Side-chain swaps in a minibinder against a DUF7336 protein

The target was a bacterial DUF7336 domain-containing protein, possibly represented here by a single domain. Its binding site comprised a largely hydrophobic helical face, a short loop and the neighbouring strands.

Target sequence: MNKVYTLSHKHTFEDEHIDEKLIGVFSSKDEALNELENYKKLEGFRDYLGGFYIQECVIDKIDNSVLNELIKTLQSDLLA

Starting binder, 73 residues in three helices: MSERVIRRLRKRFEKTFSRVIRRRIAREFPGASPAAREAIFRRLEAQFDETFEEVLETFEAIFSDRELDRLLA

The predicted pose of the binder on its target:
């Protein structure tokens, strides 16, 4: 499987500034959910449980945007 | 393209690859721990050889072997 699962927490304060943290990256959703259970108990998180979210990401794909940046950077490195 | 040119270009690309990919990971996951960033890097690194083949095709279209020998010296 070419997918990973990120666990994050987002909290929007009364003055509208946002605190967002990436807690971890996991190979399965179950591992992410298990870590979520541990984080629910911690100060700073336990009063803001609605801020947790898990995302499914395809991480092992290098797309054309990344490829083009790699080519351009290598050219620049060689020509410098 | 000669084997010597390919080998030298690959070695330079290893450094470029690591630098660019790590920079993009830092930008896309700004709160990620060092361990999380490394895990993401290793998954993308699994595509290194495939990515290098595309780089070779592009460079072969742009440069001669002699030009690459000069640049890689």

All structures and binding effects described here were computed, not measured. Each round applied swaps to the incumbent, the best design so far. Target residues are marked as such, and all others belong to the binder.

Round 1. R24→W replaced an arginine that lay against target V66 and formed a salt bridge with target E69, while T51→V replaced a threonine touching target I62. The predicted outcome was no appreciable change, and the starting design stayed. Both nonpolar contacts survived but the salt bridge did not, suggesting that it was dispensable or its loss was offset.

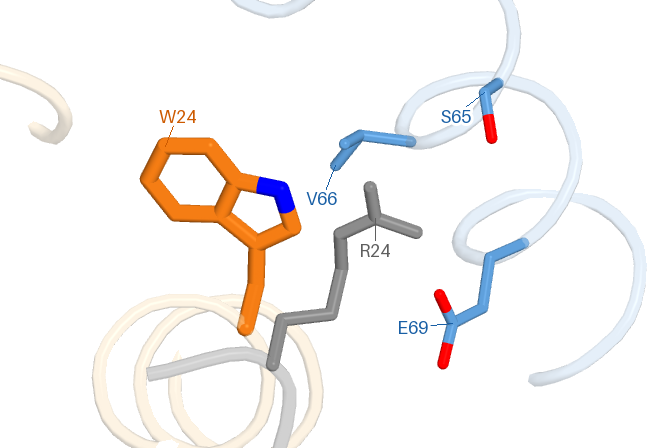
R24→W beside target S65, V66 and E69, with the old side chain gray, the new one orange and target residues blue. The close-ups each come from a single predicted structure, whose polar contacts are dashed; the text follows the consensus of the predictions, so the two can differ.

Round 2. L9→A, F13→K, R24→K and F63→S came together. F13 had rested on target L70 and L74 and R24 on target V66 and E69, while L9 and F63 only grazed that helix. Predicted affinity was far lower than the incumbent's. No reliable bound structure emerged, but placing lysine against leucines was a plausible cause.

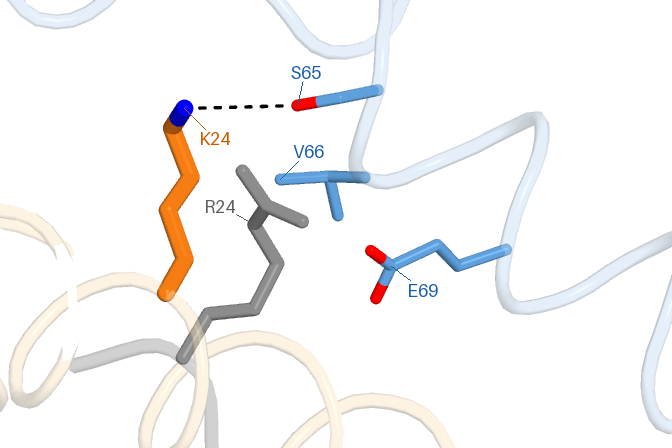
R24→K beside target S65, V66 and E69.

Round 3. The swaps were E28→Q, F29→Y, L44→Y and T51→V. E28 had lacked a stable contact, F29 and L44 had touched target I59, L44 also target D60, and T51 target I62. The variant looked like a better binder in the prediction and became the incumbent. Y29 and Y44 hydrogen-bonded to the backbone of target V58 and D60, respectively, and packed against target C57 and I62. Tyrosine probably suited this region by combining a nonpolar ring with a hydroxyl, although no swap was isolated.

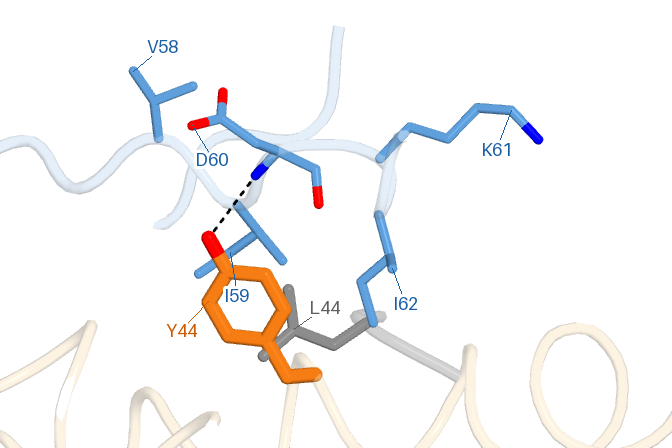
L44→Y beside target V58 through I62.

Round 4. F13→K and E54→Q altered the phenylalanine on target L70 and L74 and the glutamate on target L67. The variant was predicted to bind far worse, and its position on the target could not be reliably modelled. F13→K was shared with round 2, strengthening the inference that this leucine patch needed a hydrophobic partner.

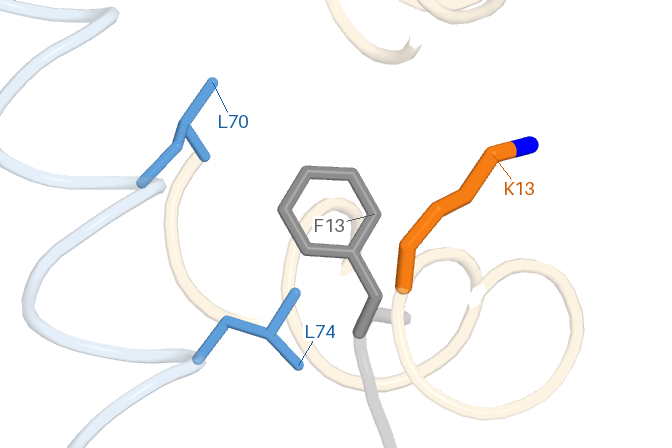
F13→K beside target L70 and L74.

Round 5. E50→K changed a residue without a lasting contact, and V51→L changed one touching target I62. With these swaps, the binder's modelled hold loosened. L51 additionally reached target L67 and L70, but F17 left target I62, A35 left target L22 and Y29 lost its backbone hydrogen bond. Leucine may have shifted the binder, though the charge reversal could also have contributed.

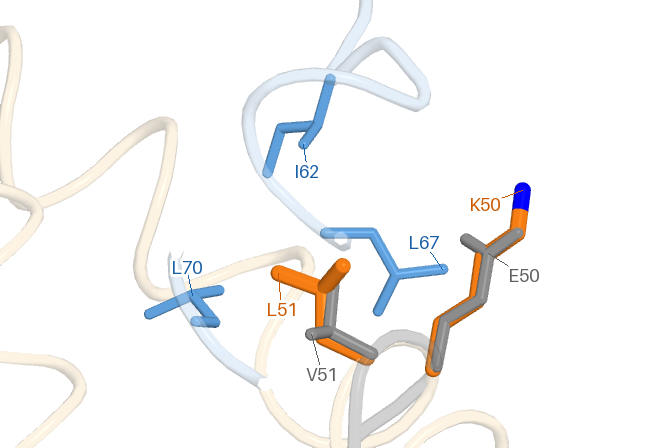
V51→L and E50→K with target I62, L67 and L70, the old binder overlaid on the new pose.

Round 6. The binder received E14→A, at a position without a stable contact, and I62→L, at one that brushed target Q75. The computed outcome was an improvement, and both swaps were kept. The contacts were unchanged and did not explain it, although alanine and leucine generally favor helices.

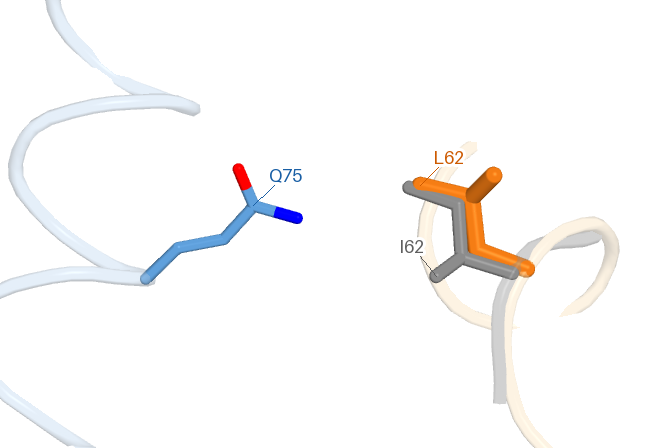
Binder I62→L beside target Q75.

Round 7. T16→V, Y29→V, A32→H and I40→W were combined. T16 had hydrogen-bonded to target D77 and Y29 to target V58, while A32 skimmed target Q55 and I40 met target C57. Computed affinity fell far below the incumbent's. Both hydrogen bonds disappeared, V29 disengaged, H32 met target L22, and W40 lay across target V4, V25 and I59. Removing the tyrosine while adding bulk nearby probably disturbed the fit on the strands.

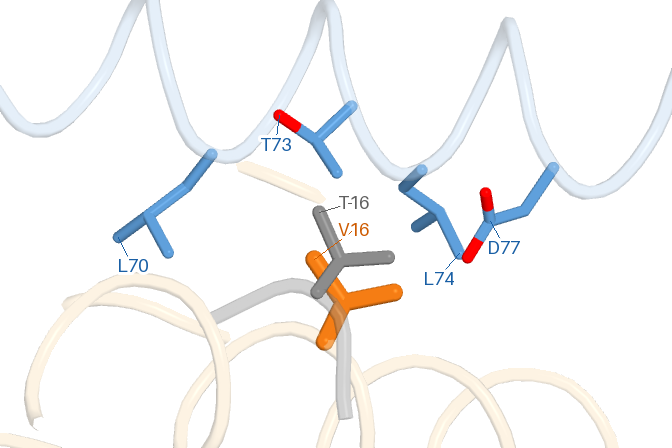
T16→V beside target L70, T73, L74 and D77.

Round 8. E54→L and F59→H replaced residues lying on target L67 and on target L74, Q75 and L78, respectively. The modelled variant looked neither better nor worse, and was not kept. L54 retained its contact, whereas H59 disengaged and T58 left target I71. New packing of L62 on target I71 and F63 on target Q75 may have compensated.

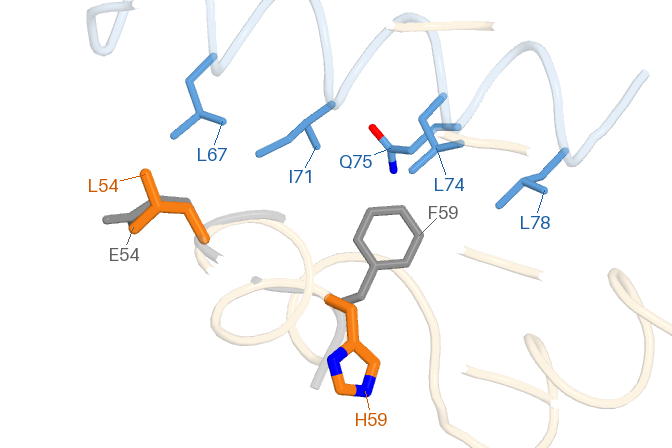
F59→H and E54→L with target L67, I71, L74, Q75 and L78.

Round 9. R23→K and R43→W replaced one arginine paired with target E69 and another resting on target V4 and I59. The variant was expected to bind worse. K23 lost the salt bridge, W43 met target N2 and I59, and Y44 lost its packing and hydrogen bond with target D60. The bulky indole may have unsettled that loop, but the two swaps were not separated.

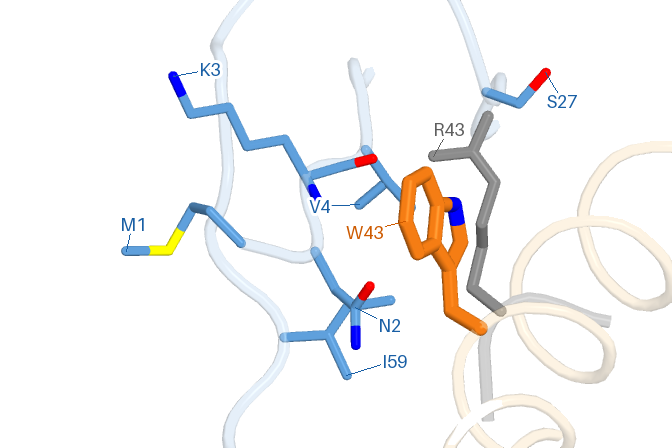
R43→W near target N2, V4 and I59, the old binder overlaid on the new pose.

Round 10. The swaps were R19→D, A39→V, Q47→Y and T58→W. R19 had paired with target D77, A39 had grazed target L22 and V25, Q47 had hydrogen-bonded to the backbone of target D60 and I62, and T58 had touched target I71. The predicted hold loosened greatly. Y47 bonded to target I59 instead, and W58 to target Q75, while target D77 lost its bonds to positions 12, 16 and 19. Repulsion from D19 and loss of the glutamine's backbone bonds were both plausible causes.

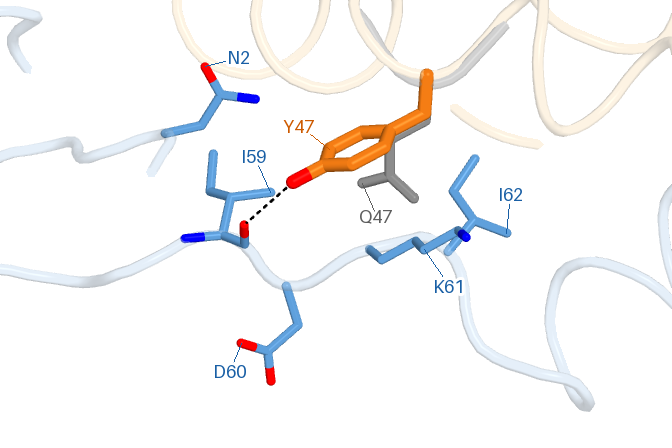
Q47→Y near target I59 through I62, the old binder overlaid on the new pose.

Round 11. T16→Y changed the threonine contacting target T73, L74 and D77, and Q47→E changed the glutamine bonded to target D60 and I62. The computed outcome was a large decline. Y16 kept a hydrogen bond to target D77, whose salt bridge passed from R19 to R12. E47 lost the bond to target D60, probably because a carboxylate cannot donate hydrogen bonds as an amide does. Crowding by Y16 may also have mattered.

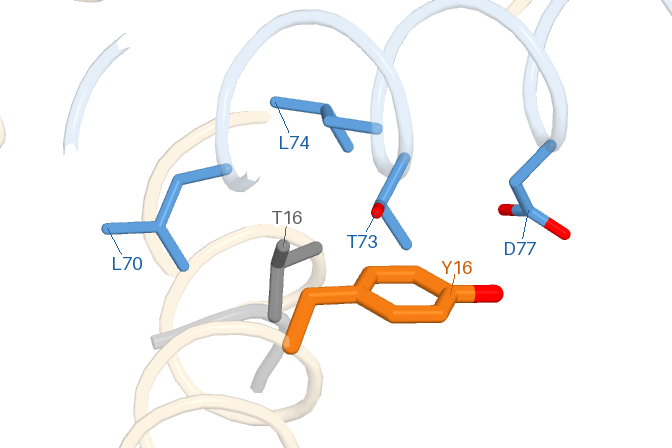
T16→Y beside target L70, T73, L74 and D77.

Round 12. F17→W, S18→D, A32→L and R43→A came together. F17 had touched target I62 and L70, S18 nothing consistently, A32 target Q55 lightly, and R43 target V4 and I59. Predicted affinity was about the same, so the incumbent stayed. W17 kept its partners, L32 settled on target Q55 and C57, and A43 retained target I59. Position 17 apparently accepted a larger ring, and the arginine at 43 seemed dispensable.

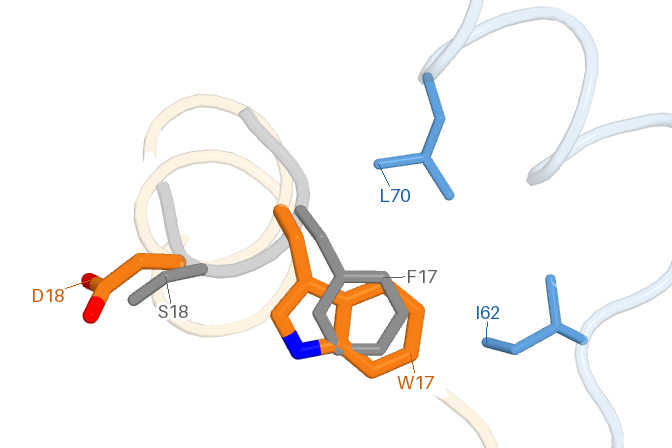
F17→W and S18→D with target I62 and L70.

Round 13. R37→Q and A61→R changed two residues of the second helix that made no persistent target contact. The modelled variant looked like a better binder and became the incumbent. Neither new residue engaged the target, so the contacts left the gain unexplained.

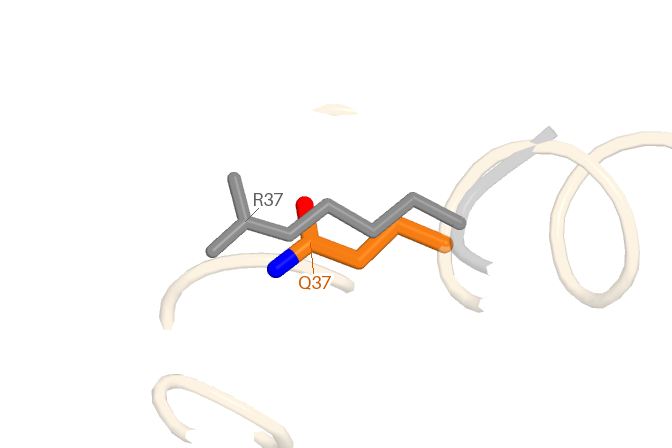
R37→Q, with no target residue near enough to draw.

Round 14. A32→L replaced the loop alanine skimming target Q55, and E54→P replaced the glutamate on target L67. The variant was predicted to bind better and was carried forward. L32 and Y29 packed against target Q55, the G31 backbone hydrogen-bonded to target Y53, I40 gained target I59, and P54 kept target L67. Closer seating on the strands may have helped. However, A32→L had brought no net gain among the swaps of round 12, so proline, though usually disruptive in helices, may have contributed.

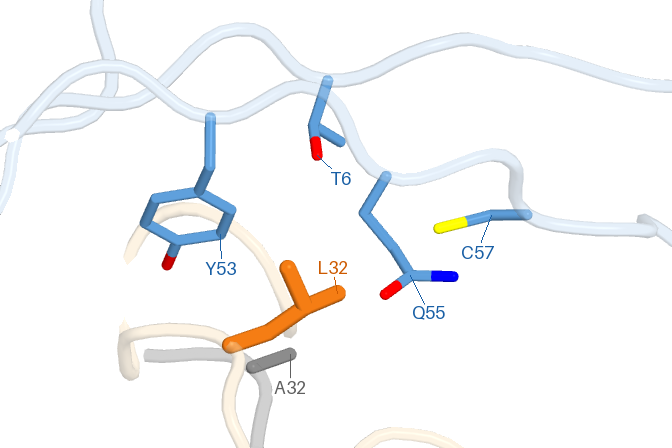
A32→L beside target T6, Y53, Q55 and C57.

Round 15. R12→Y and V51→I altered residues touching target L78 and I62, respectively. The computed hold was essentially unchanged, and neither swap was kept. Both contacts persisted, while V55 gained target I71 and F17 left target L70. Isoleucine, branched at the β-carbon like valine and threonine, seemed to fit position 51.

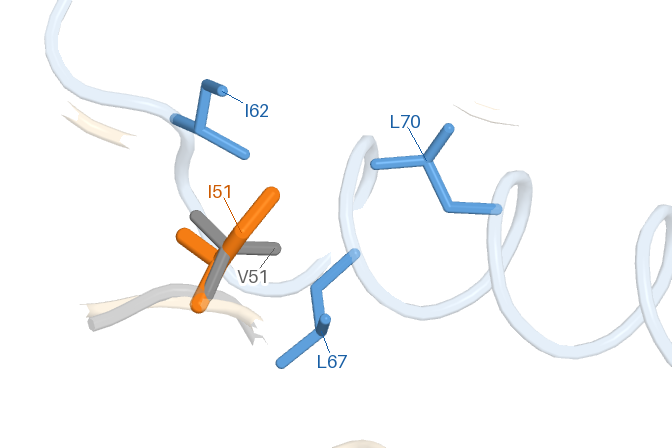
V51→I beside target I62, L67 and L70.

Round 16. The binder received R4→S, T16→V, T58→V and L71→M. R4 had no regular partner, T16 had bonded to target D77, T58 had touched target I71, and L71 target L78 and L79. The predicted outcome was no clear change, and the incumbent stayed. The packing at these positions survived, and V16 traded the hydrogen bond for contact with target L70. This suggested that the other swaps drove the decline in round 7.

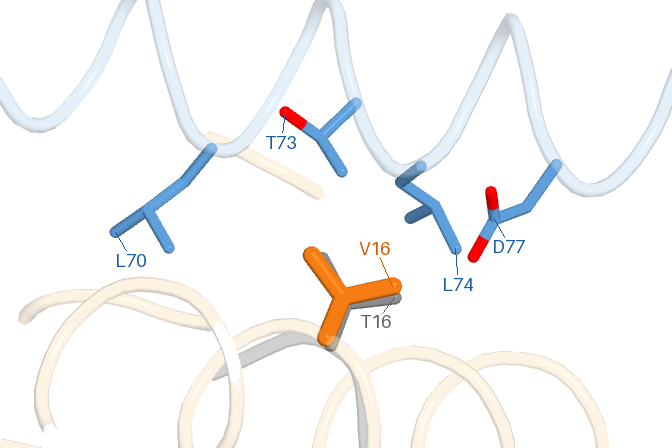
T16→V with target L70, T73, L74 and D77.

Round 17. R19→Y and E50→D replaced residues forming salt bridges with target D77 and K61, respectively. Modelled affinity about matched that of the incumbent, which was retained. Both bridges and the T16 hydrogen bond were lost, but R12 paired with target D77 and reached target L74, perhaps compensating.

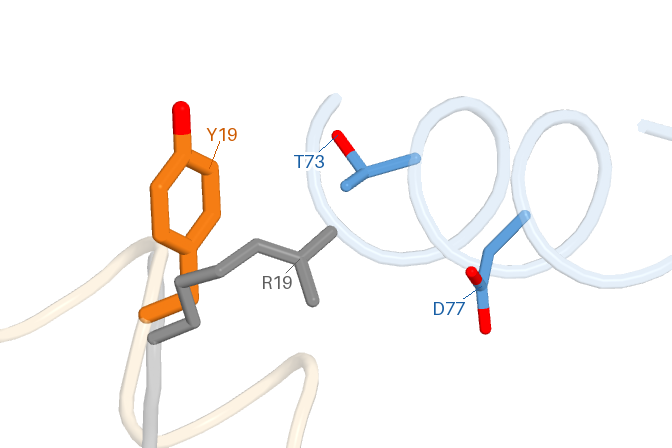
R19→Y beside target T73 and D77.

The best design came from round 14 and was predicted to bind far better than the start, with a confidently modelled interface. It carried E14→A, E28→Q, F29→Y, A32→L, R37→Q, L44→Y, T51→V, E54→P, A61→R and I62→L.

Final sequence: MSERVIRRLRKRFAKTFSRVIRRRIARQYPGLSPAAQEAIFRRYEAQFDEVFEPVLETFERLFSDRELDRLLA

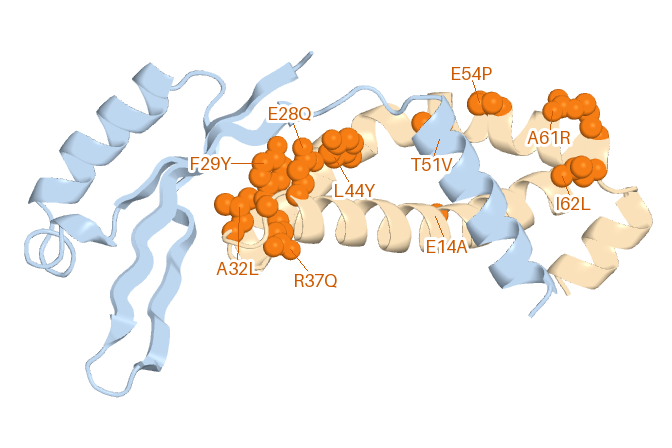
The final complex, with the target pale blue, the binder pale orange and side chains differing from the start as orange spheres.

Overall, the predictions favored hydrophobic cover for the target helix, with F13 on target L70 and L74, supported by an aromatic residue at 17 and by V20. Along target V58 to I62, they favored neutral side chains that both packed and hydrogen-bonded to backbone, namely Y29, Y44 and Q47. A β-branched residue at 51 suited target I62, and leucine at 32 suited target Q55. Individual salt bridges appeared more replaceable.

Because swaps always came in groups, what to avoid remained an inference. The predictions argued most strongly against lysine at 13 and against replacing Q47. More tentatively, they disfavored valine at 29, aspartate at 19 facing target D77, leucine at 51 together with lysine at 50, and bulky aromatics at 16, 40 or 43.